# Tuning a minibinder against a thioesterase domain-containing protein

The target is a thioesterase domain-containing protein from a Gammaproteobacteria bacterium.

Target sequence: MTDPIPTASRIAREGFANHLGAELAEAETDRVVVRLPYREHLGVGRIHGGAISALVDIAATAAFWSYPDLPDTARGATVGFTINFLKLAVATDLSAEATVRRRGGTICTGNVSVTNADGDEVAVAVVTYKLSR

Starting binder sequence: HDLADEFSELQPELEREMRELVELIGEQTGVEVDFRLNLDPETGIGSFRFRLRRGDDEEEVVLAIAYDPDRFPDVEDFKRFLIRRAVRFVLNQ

Backbone model:
């Protein structure tokens, strides 16, 4: 069985997530919070929508893997997601809260809310993920 | 500062306080709660692994919070937050 806390931490911190500068802030069964501290490479004048989209995918993936009974053979991939940008993110830290809404046989659905340092929602997303056990 | 020393001092305190709280939860709700606490100074992550028993039903749930000096002024504030969050987490299960 995979351990959900080190797994969620690796998803939020390794590879591209590390390059983006993401950090795990909280993890629990079916819910994570991933922070993205502001750095100038995240955009010109505003944080790039692609960076926010990457944060969404990272946070949702970590949430889907935050489940204690997943077997070691479990594998997953993002199927897709819809993101709506609600507010410009200007020189601000971001926080993405991802929650699992449903775990089907192999298809999982979750939500992500991205907030700025003032607590304002800058983006929302619904994510579909394939998690084969 | 040295997070390893701070976490080492914090762990028995946090474990004792949480032990008392899960015992009270068990008395009030009938749900038997066991846990393991890990404070990892390398990552700054404090985590609980809870085992909840309701008669013949048993489930395991996990909770983790990263220490962040921008979010918590000191490790005592982190401890209080982690305990409060853990209690709320267990009660919502």
């Amino acid at each position: 069985m995979t351990d959900p806390i080190p797994t969620a931490s690796r998803i939020a911190r390794e590879g591209f997530a590390n390059h983006l500068g993401a950090e795990l802030a909280e993890a629990e069964t079916d819910r994570v919070v991933v922070r993205l501290p502001y750095r100038e490479h995240l955009g010109v004048g505003r944080i790039h929508g692609g960076a926010i989209s990457a944060l969404v995918d990272i946070a949702a993936t970590a949430a889907f893997w935050s489940y204690p009974d997943l077997p070691d053979t479990a594998r997953g991939a993002t199927v897709g997601f819809t993101i709506n940008f609600l507010k410009l993110a200007v020189a601000t830290d971001l926080s993405a809260e991802a929650t699992v809404r449903r775990r089907g046989g192999t298809i999982c659905t979750g939500n992500v809310s991205v907030t700025n340092a003032d607590g304002d929602e800058v983006a929302v997303a619904v994510v579909t993920y394939k998690l084969s056990r | 500062h040295d997070l390893a020393d701070e976490f080492s001092e914090l762990q028995p305190e946090l474990e004792r306080e949480m032990r008392e709280l899960v015992e009270l939860i068990g008395e009030q709700t009938g749900v038997e709660v066991d846990f393991r606490l890990n404070l990892d100074p390398e990552t700054g992550i404090g985590s609980f692994r809870f085992r909840l028993r309701r008669g013949d039903d048993e489930e395991e749930v996990v909770l983790a919070i990263a220490y962040d000096p921008d979010r918590f002024p000191d490790v005592e504030d982190f401890k209080r937050f982690l305990i409060r969050r853990a209690v709320r987490f267990v009660l919502n299960q």

All structures and binding effects described here are computed predictions, and none has been measured.

## The binder's third strand and second helix

The first mutant carries L63V, in the binder's third strand, and is predicted to bind far better than the starting design. Leucine and valine both rest against target E28, while binder R85 loses its salt bridge to that glutamate. These contacts do not explain the gain, though a β-branched valine generally suits a strand and may steady this one. The mutant becomes the current lead.

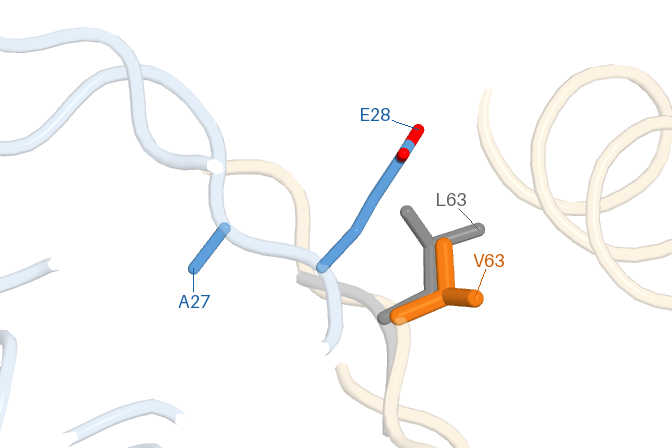
Binder swap L63V beside target A27 and E28, with the old side chain in gray, the new one in orange and target residues in blue. Dashes in these pictures mark polar contacts in a single prediction; the discussion ignores those that don't recur across predictions.

The next mutant combines E60I in the third strand with R85I and F89L in the second helix, and comes out far behind in the prediction. In the current lead, binder E60 touches target P68, binder R85 forms a salt bridge with target E26, and binder F89 lies over target E28 and T29. The mutant cannot be placed reliably on the target, and the loss cannot be assigned to any one swap. None is kept.

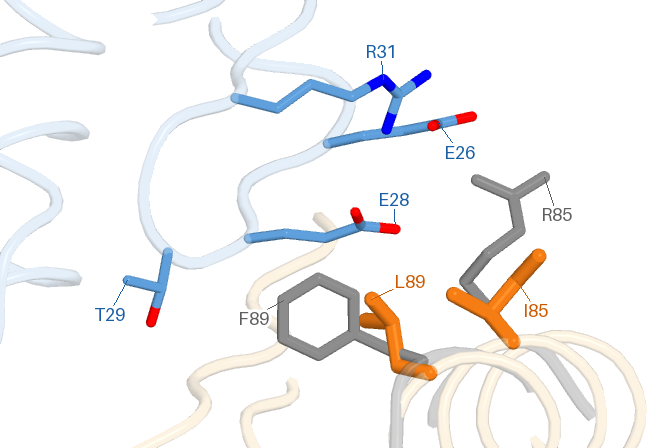
Binder swaps R85I and F89L, overlaid on the earlier design's pose, near target E26, E28, T29 and R31.

F89K, alone in the second helix, is predicted to weaken binding greatly. The lysine keeps the ring's contact with target T29, donates a hydrogen bond to its backbone and forms a salt bridge with target E28, which binder V62 now also touches. The contacts look favorable and leave the loss unexplained, although an exposed ion pair may not repay the removal of a broad nonpolar surface. The current lead is unchanged.

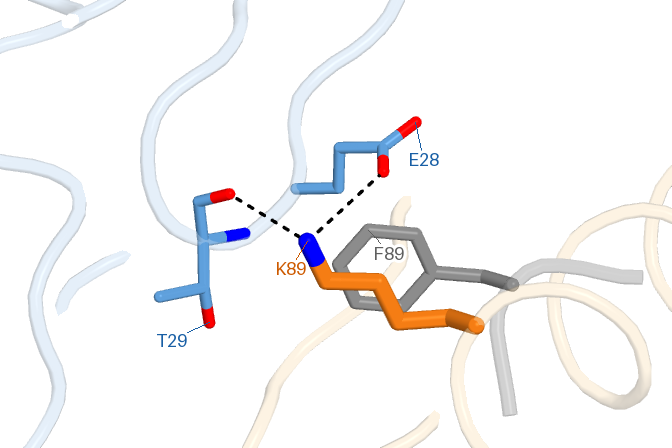
Binder swap F89K with target E28 and T29.

P73G, in a binder loop, leaves predicted binding about the same. Neither residue makes a lasting contact with the target, and the extra backbone freedom of glycine seems to matter little here. The proline stays.

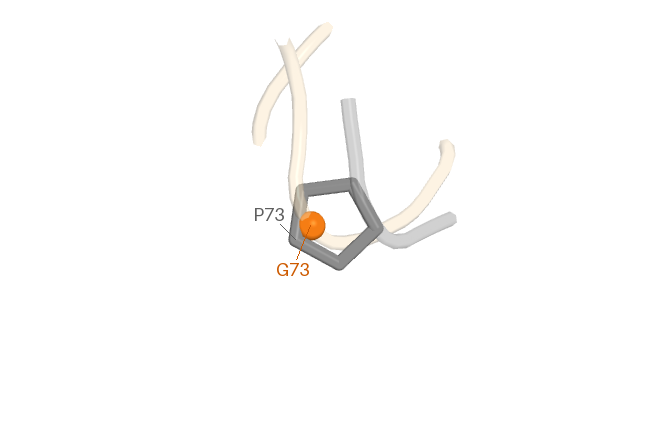
Binder swap P73G, with no target residue near enough to be drawn.

Back on the second helix, F89Y brings a large predicted loss and is discarded. Tyrosine still lies against target E28, but meets target T29 through a hydrogen bond to its backbone, where phenylalanine packed against it. Binder V61 also loses its contact with T29, while binder R85 regains the salt bridge to E28. Poorer packing around T29 may outweigh the new polar bonds in this mutant.

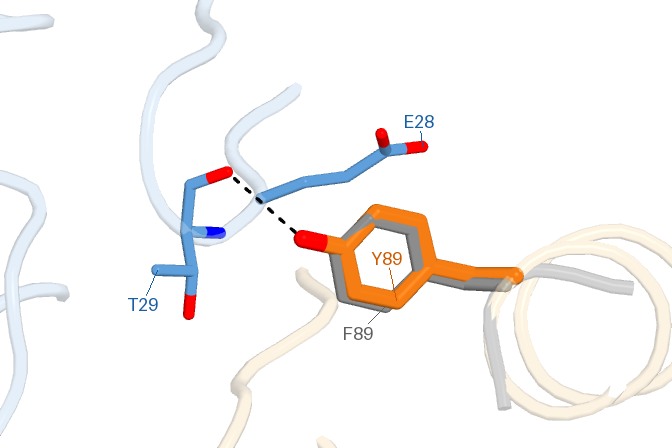
Binder swap F89Y with target E28 and T29.

## The paired strands and their flanks

A64N, in the middle of the third strand, is predicted to impair binding severely. Binder A64 makes a backbone hydrogen bond with target A27, part of the pairing that joins the two proteins strand to strand, and it also touches I5 on a target helix. With asparagine, no dependable complex emerges. The larger, polar side chain probably fits poorly in this close, nonpolar space, and the swap is dropped.

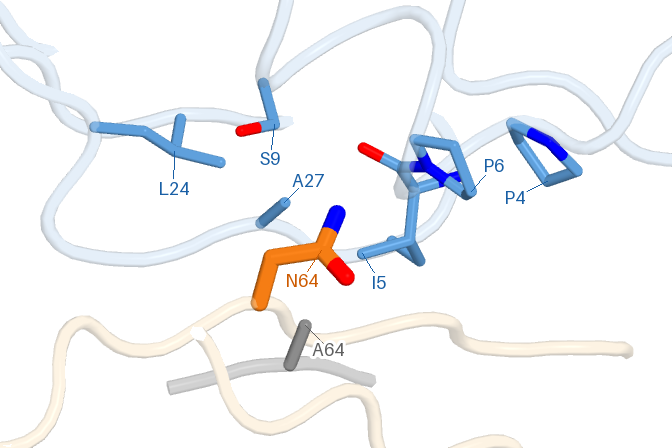
Binder swap A64N, overlaid on the earlier design's pose, among target P4, I5, P6, S9, L24 and A27.

The E60W mutant, altered earlier in the same strand, is predicted to bind far worse. The glutamate sits against target P68 and near the like charge of target D69. Tryptophan removes that repulsion, yet the binder's position on the target becomes uncertain. The indole may be too bulky beside this target loop, but there are no reliable contacts to confirm it. The current lead stands.

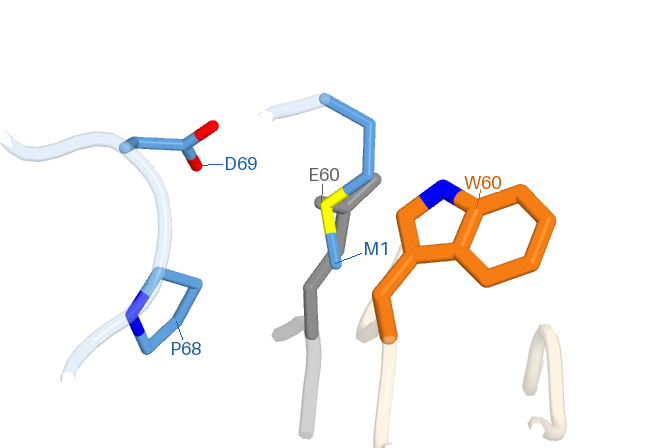
Binder swap E60W with target M1, P68 and D69.

Together, A66M in the third strand, R71K in the following loop and R85H in the second helix give a large predicted loss. In the current lead, binder A66 pairs its backbone with target A25 and nestles against it, while both arginines form salt bridges with target E26. The mutant has no well-defined bound arrangement. Crowding by methionine and poorer charge pairing are both plausible, but their effects cannot be separated, and all three swaps are set aside.

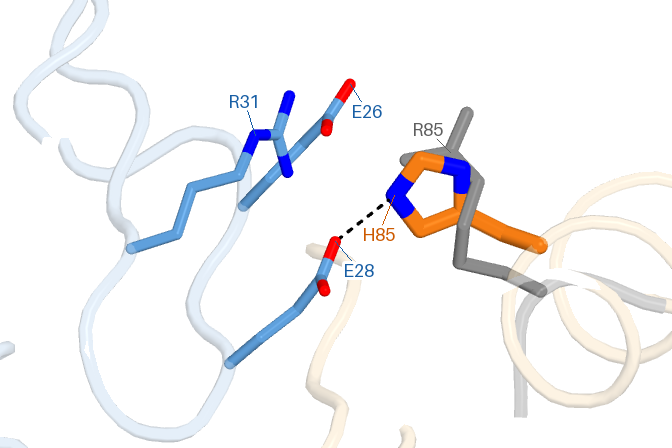
Binder swap R85H with target E26, E28 and R31.

## Charged residues around the strand pair

T43E, in a binder loop, makes no appreciable difference to predicted binding. Threonine only grazes target S9 and R13, whereas glutamate forms a hydrogen bond with the serine and a salt bridge with the arginine. Such bonds at the rim of an interface compete with water, which may be why they yield no net benefit. The swap is not carried forward.

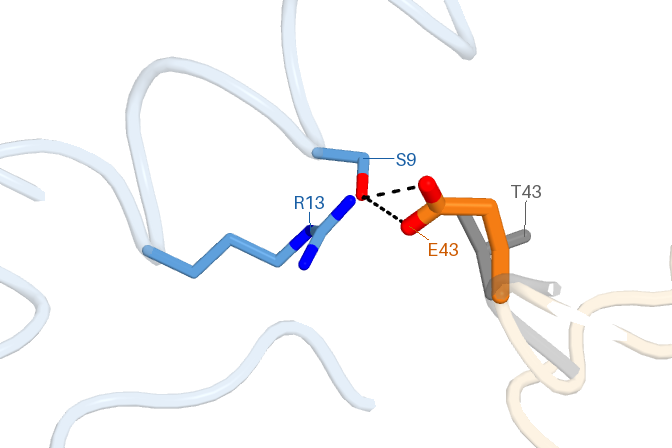
Binder swap T43E with target S9 and R13.

R85Q, on the second helix, is predicted to weaken binding. The arginine pairs with target E26, although it also lies near the positive target R31. Glutamine has no stable partner on the target, and binder V63 loses its contact with target E28. The long, positive side chain appears to be worth more than any repulsion it meets, and it stays.

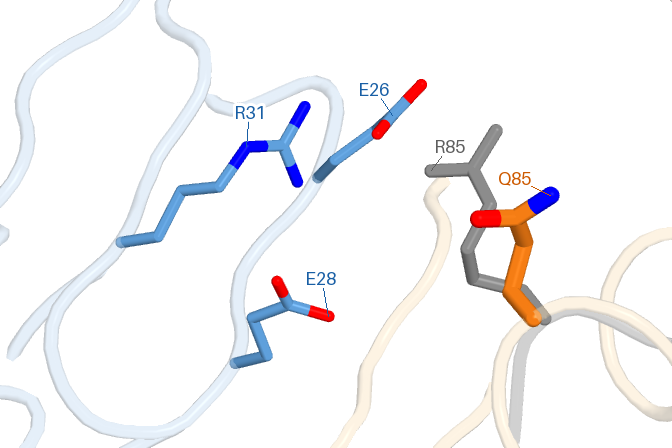
Binder swap R85Q with target E26, E28 and R31.

With E60T in the third strand, the mutant comes out ahead in the prediction. Threonine preserves the contact with target P68 without placing a negative charge beside target D69. Relief of that repulsion is the likely reason, provided the replacement also fits, as tryptophan apparently does not. The current lead now carries L63V and E60T.

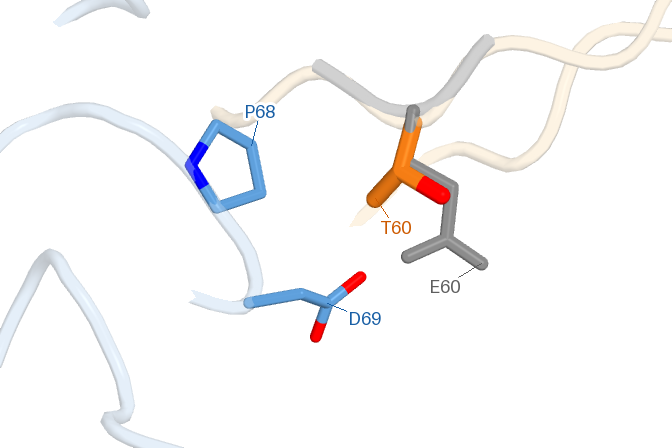
Binder swap E60T with target P68 and D69.

R71P, in the loop after the third strand, is predicted to impair binding greatly and is not kept. It removes the arginine's salt bridge to target E26, and the prediction no longer settles on a binding mode. Proline also restricts the backbone, so the loss may reflect a distorted loop as well as a missing charge.

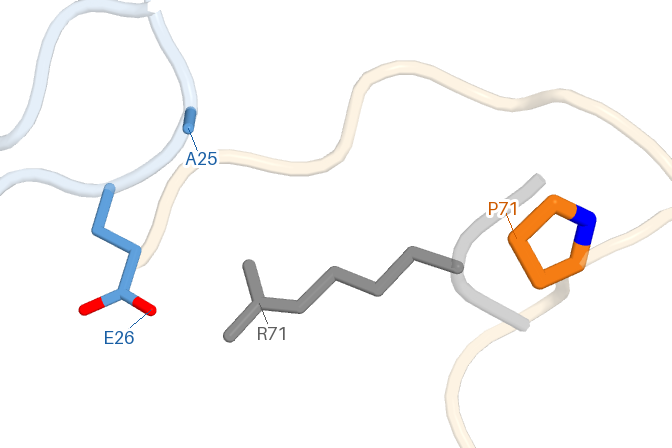
Binder swap R71P, overlaid on the earlier design's pose, near target A25 and E26.

## Along the target strand and its adjoining loops

The third-strand swap I65E puts the mutant far behind in the prediction. Isoleucine leans on target E26, whose methylene groups offer some nonpolar surface. With glutamate in its place, the binder finds no convincing position. The swap would set one acid beside another and remove a good strand-forming residue, and either could account for the loss. Isoleucine is retained.

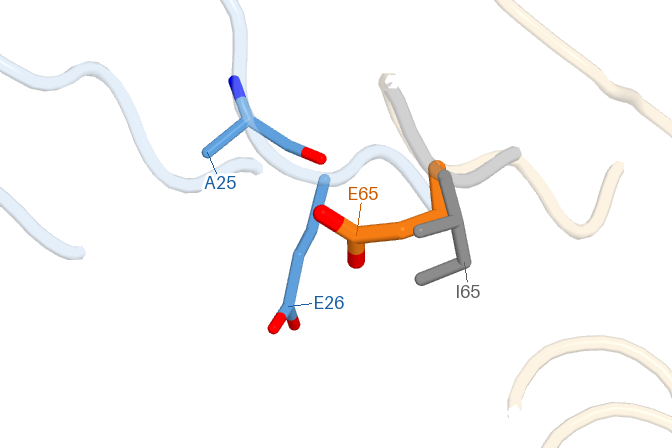
Binder swap I65E, overlaid on the earlier design's pose, near target A25 and E26.

A mutant with F89W on the second helix is predicted to bind far worse. Phenylalanine reaches both E28 and T29 of the target, but tryptophan keeps only E28. As with tyrosine, a larger aromatic group seems unable to reproduce the fit against T29. The current lead remains as it is.

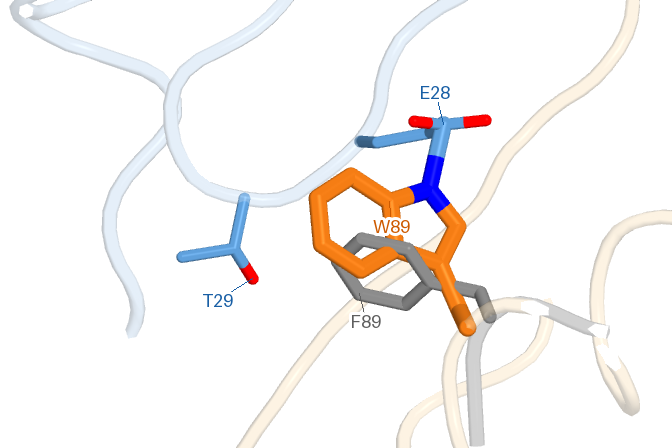
Binder swap F89W with target E28 and T29.

The next mutant combines A64G in the third strand with F81Y and F89K in the second helix, and is predicted to bind better. Binder G64 keeps the backbone hydrogen bond to target A27 but gives up alanine's contact with target I5, which binder I45 now touches. Where binder F81 only brushes target E26, Y81 lies against it and forms a hydrogen bond. Binder K89 covers target E28 and T29 as phenylalanine does, adding a salt bridge to the first and a hydrogen bond to the backbone of the second. Binder V62 shifts its packing from T29 to E28.

All three swaps enter the current lead, and none can be credited separately. F89K alone gives a large predicted loss in an earlier lead despite making the same polar bonds, so its value appears to depend on the rest of the binder. One possibility is that glycine lets the strand settle differently while tyrosine anchors the helix.

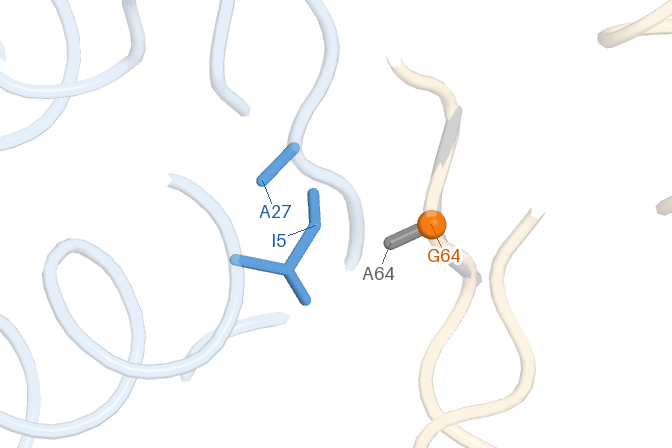
Binder swap A64G with target I5 and A27.

T60F, in the third strand, comes out level with the current lead in the prediction and is not adopted. Both side chains touch target P68, and the added nonpolar surface brings no evident benefit. The contrast with E60W could reflect the smaller ring or the swaps acquired since then.

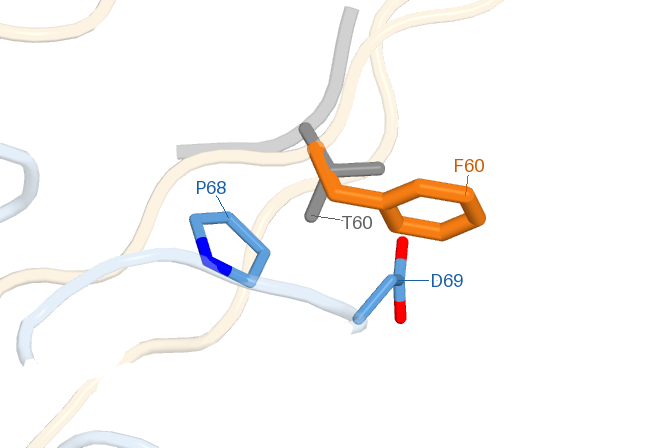
Binder swap T60F with target P68 and D69.

On the second helix, K89S gives a predicted loss. Serine hardly reaches target E28, and lysine's salt bridge to it disappears, along with the packing and hydrogen bond at target T29. Binder V61 also loses touch with T29, while binder V62 moves its packing from E28 back to T29. In this setting, lysine's reach and charge seem useful, and it is retained.

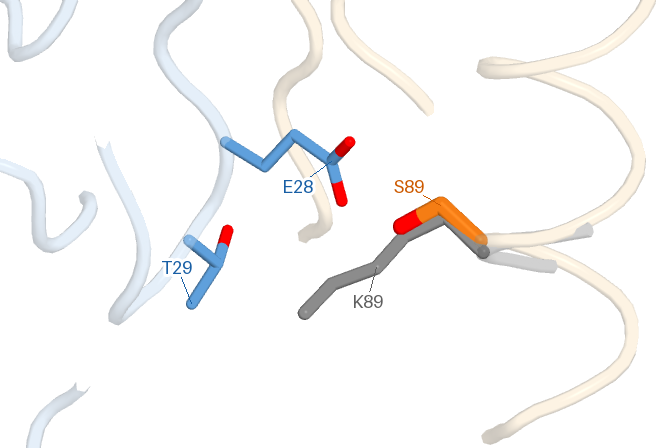
Binder swap K89S with target E28 and T29.

T60S, in the third strand, leaves predicted binding essentially unchanged. Serine contacts target P68 just as threonine does, so the extra methyl group appears dispensable. This supports the inference that E60T helps mainly by removing a negative charge. The current lead keeps threonine.

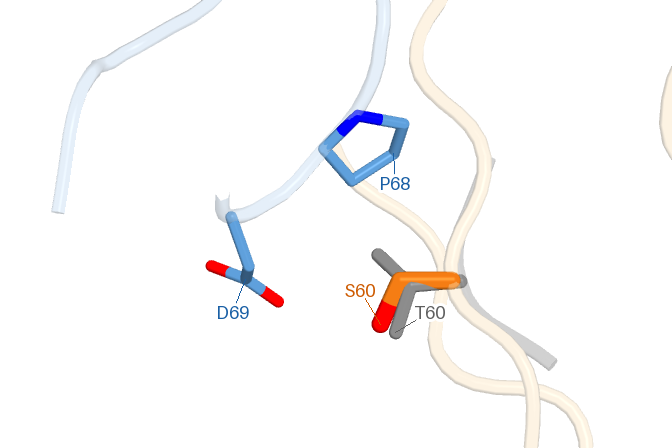
Binder swap T60S with target P68 and D69.

## The whole interface

The best design overall carries L63V, E60T, A64G, F81Y and F89K. It is predicted to bind far better than the starting design, and its interface is modelled with confidence.

Final binder sequence: HDLADEFSELQPELEREMRELVELIGEQTGVEVDFRLNLDPETGIGSFRFRLRRGDDEETVVVGIAYDPDRFPDVEDFKRYLIRRAVRKVLNQ

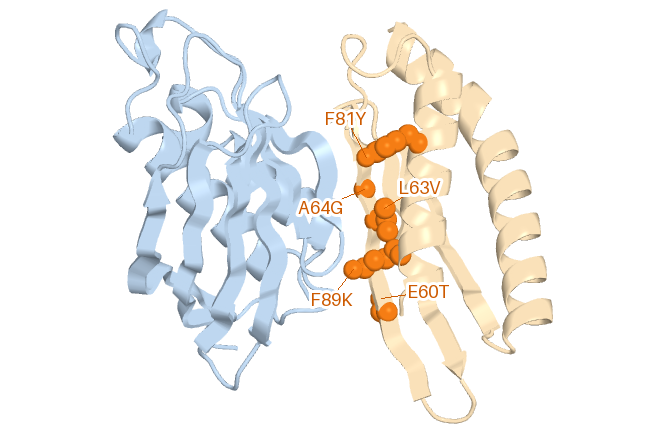
The whole final complex, with the target in pale blue, the binder in pale orange and side chains that differ from the start as orange spheres.

The predictions favor a binder that pairs a strand with the target, using backbone hydrogen bonds from binder V62, G64 and A66 to target T29, A27 and A25, respectively. Along this binder strand, they prefer valine to leucine at 63, isoleucine to an acid at 65, and a very small residue to asparagine at 64. Binder I45, S47 and V62 gather around target I5. Binder position 60, beside target P68 and D69, is best uncharged: threonine, serine and phenylalanine fare alike, but tryptophan is disfavored in the setting where it is tried.

Over the target's E26 and E28, the predictions favor long positive side chains and hydrogen-bond donors. Binder R71, Y81 and R85 converge on E26, and binder R85 and K89 pair with E28. Lysine at 89 is favored only in the design that also has T60, G64 and Y81. In the earlier leads, phenylalanine is preferred there to lysine, tyrosine or tryptophan.

The changes to avoid, on these predictions, are crowding the paired strands, setting an acid beside the target's acids, and removing the arginines that reach target E26. An added salt bridge or hydrogen bond does not by itself ensure a predicted gain, particularly at the rim or where it replaces a well-fitted nonpolar group.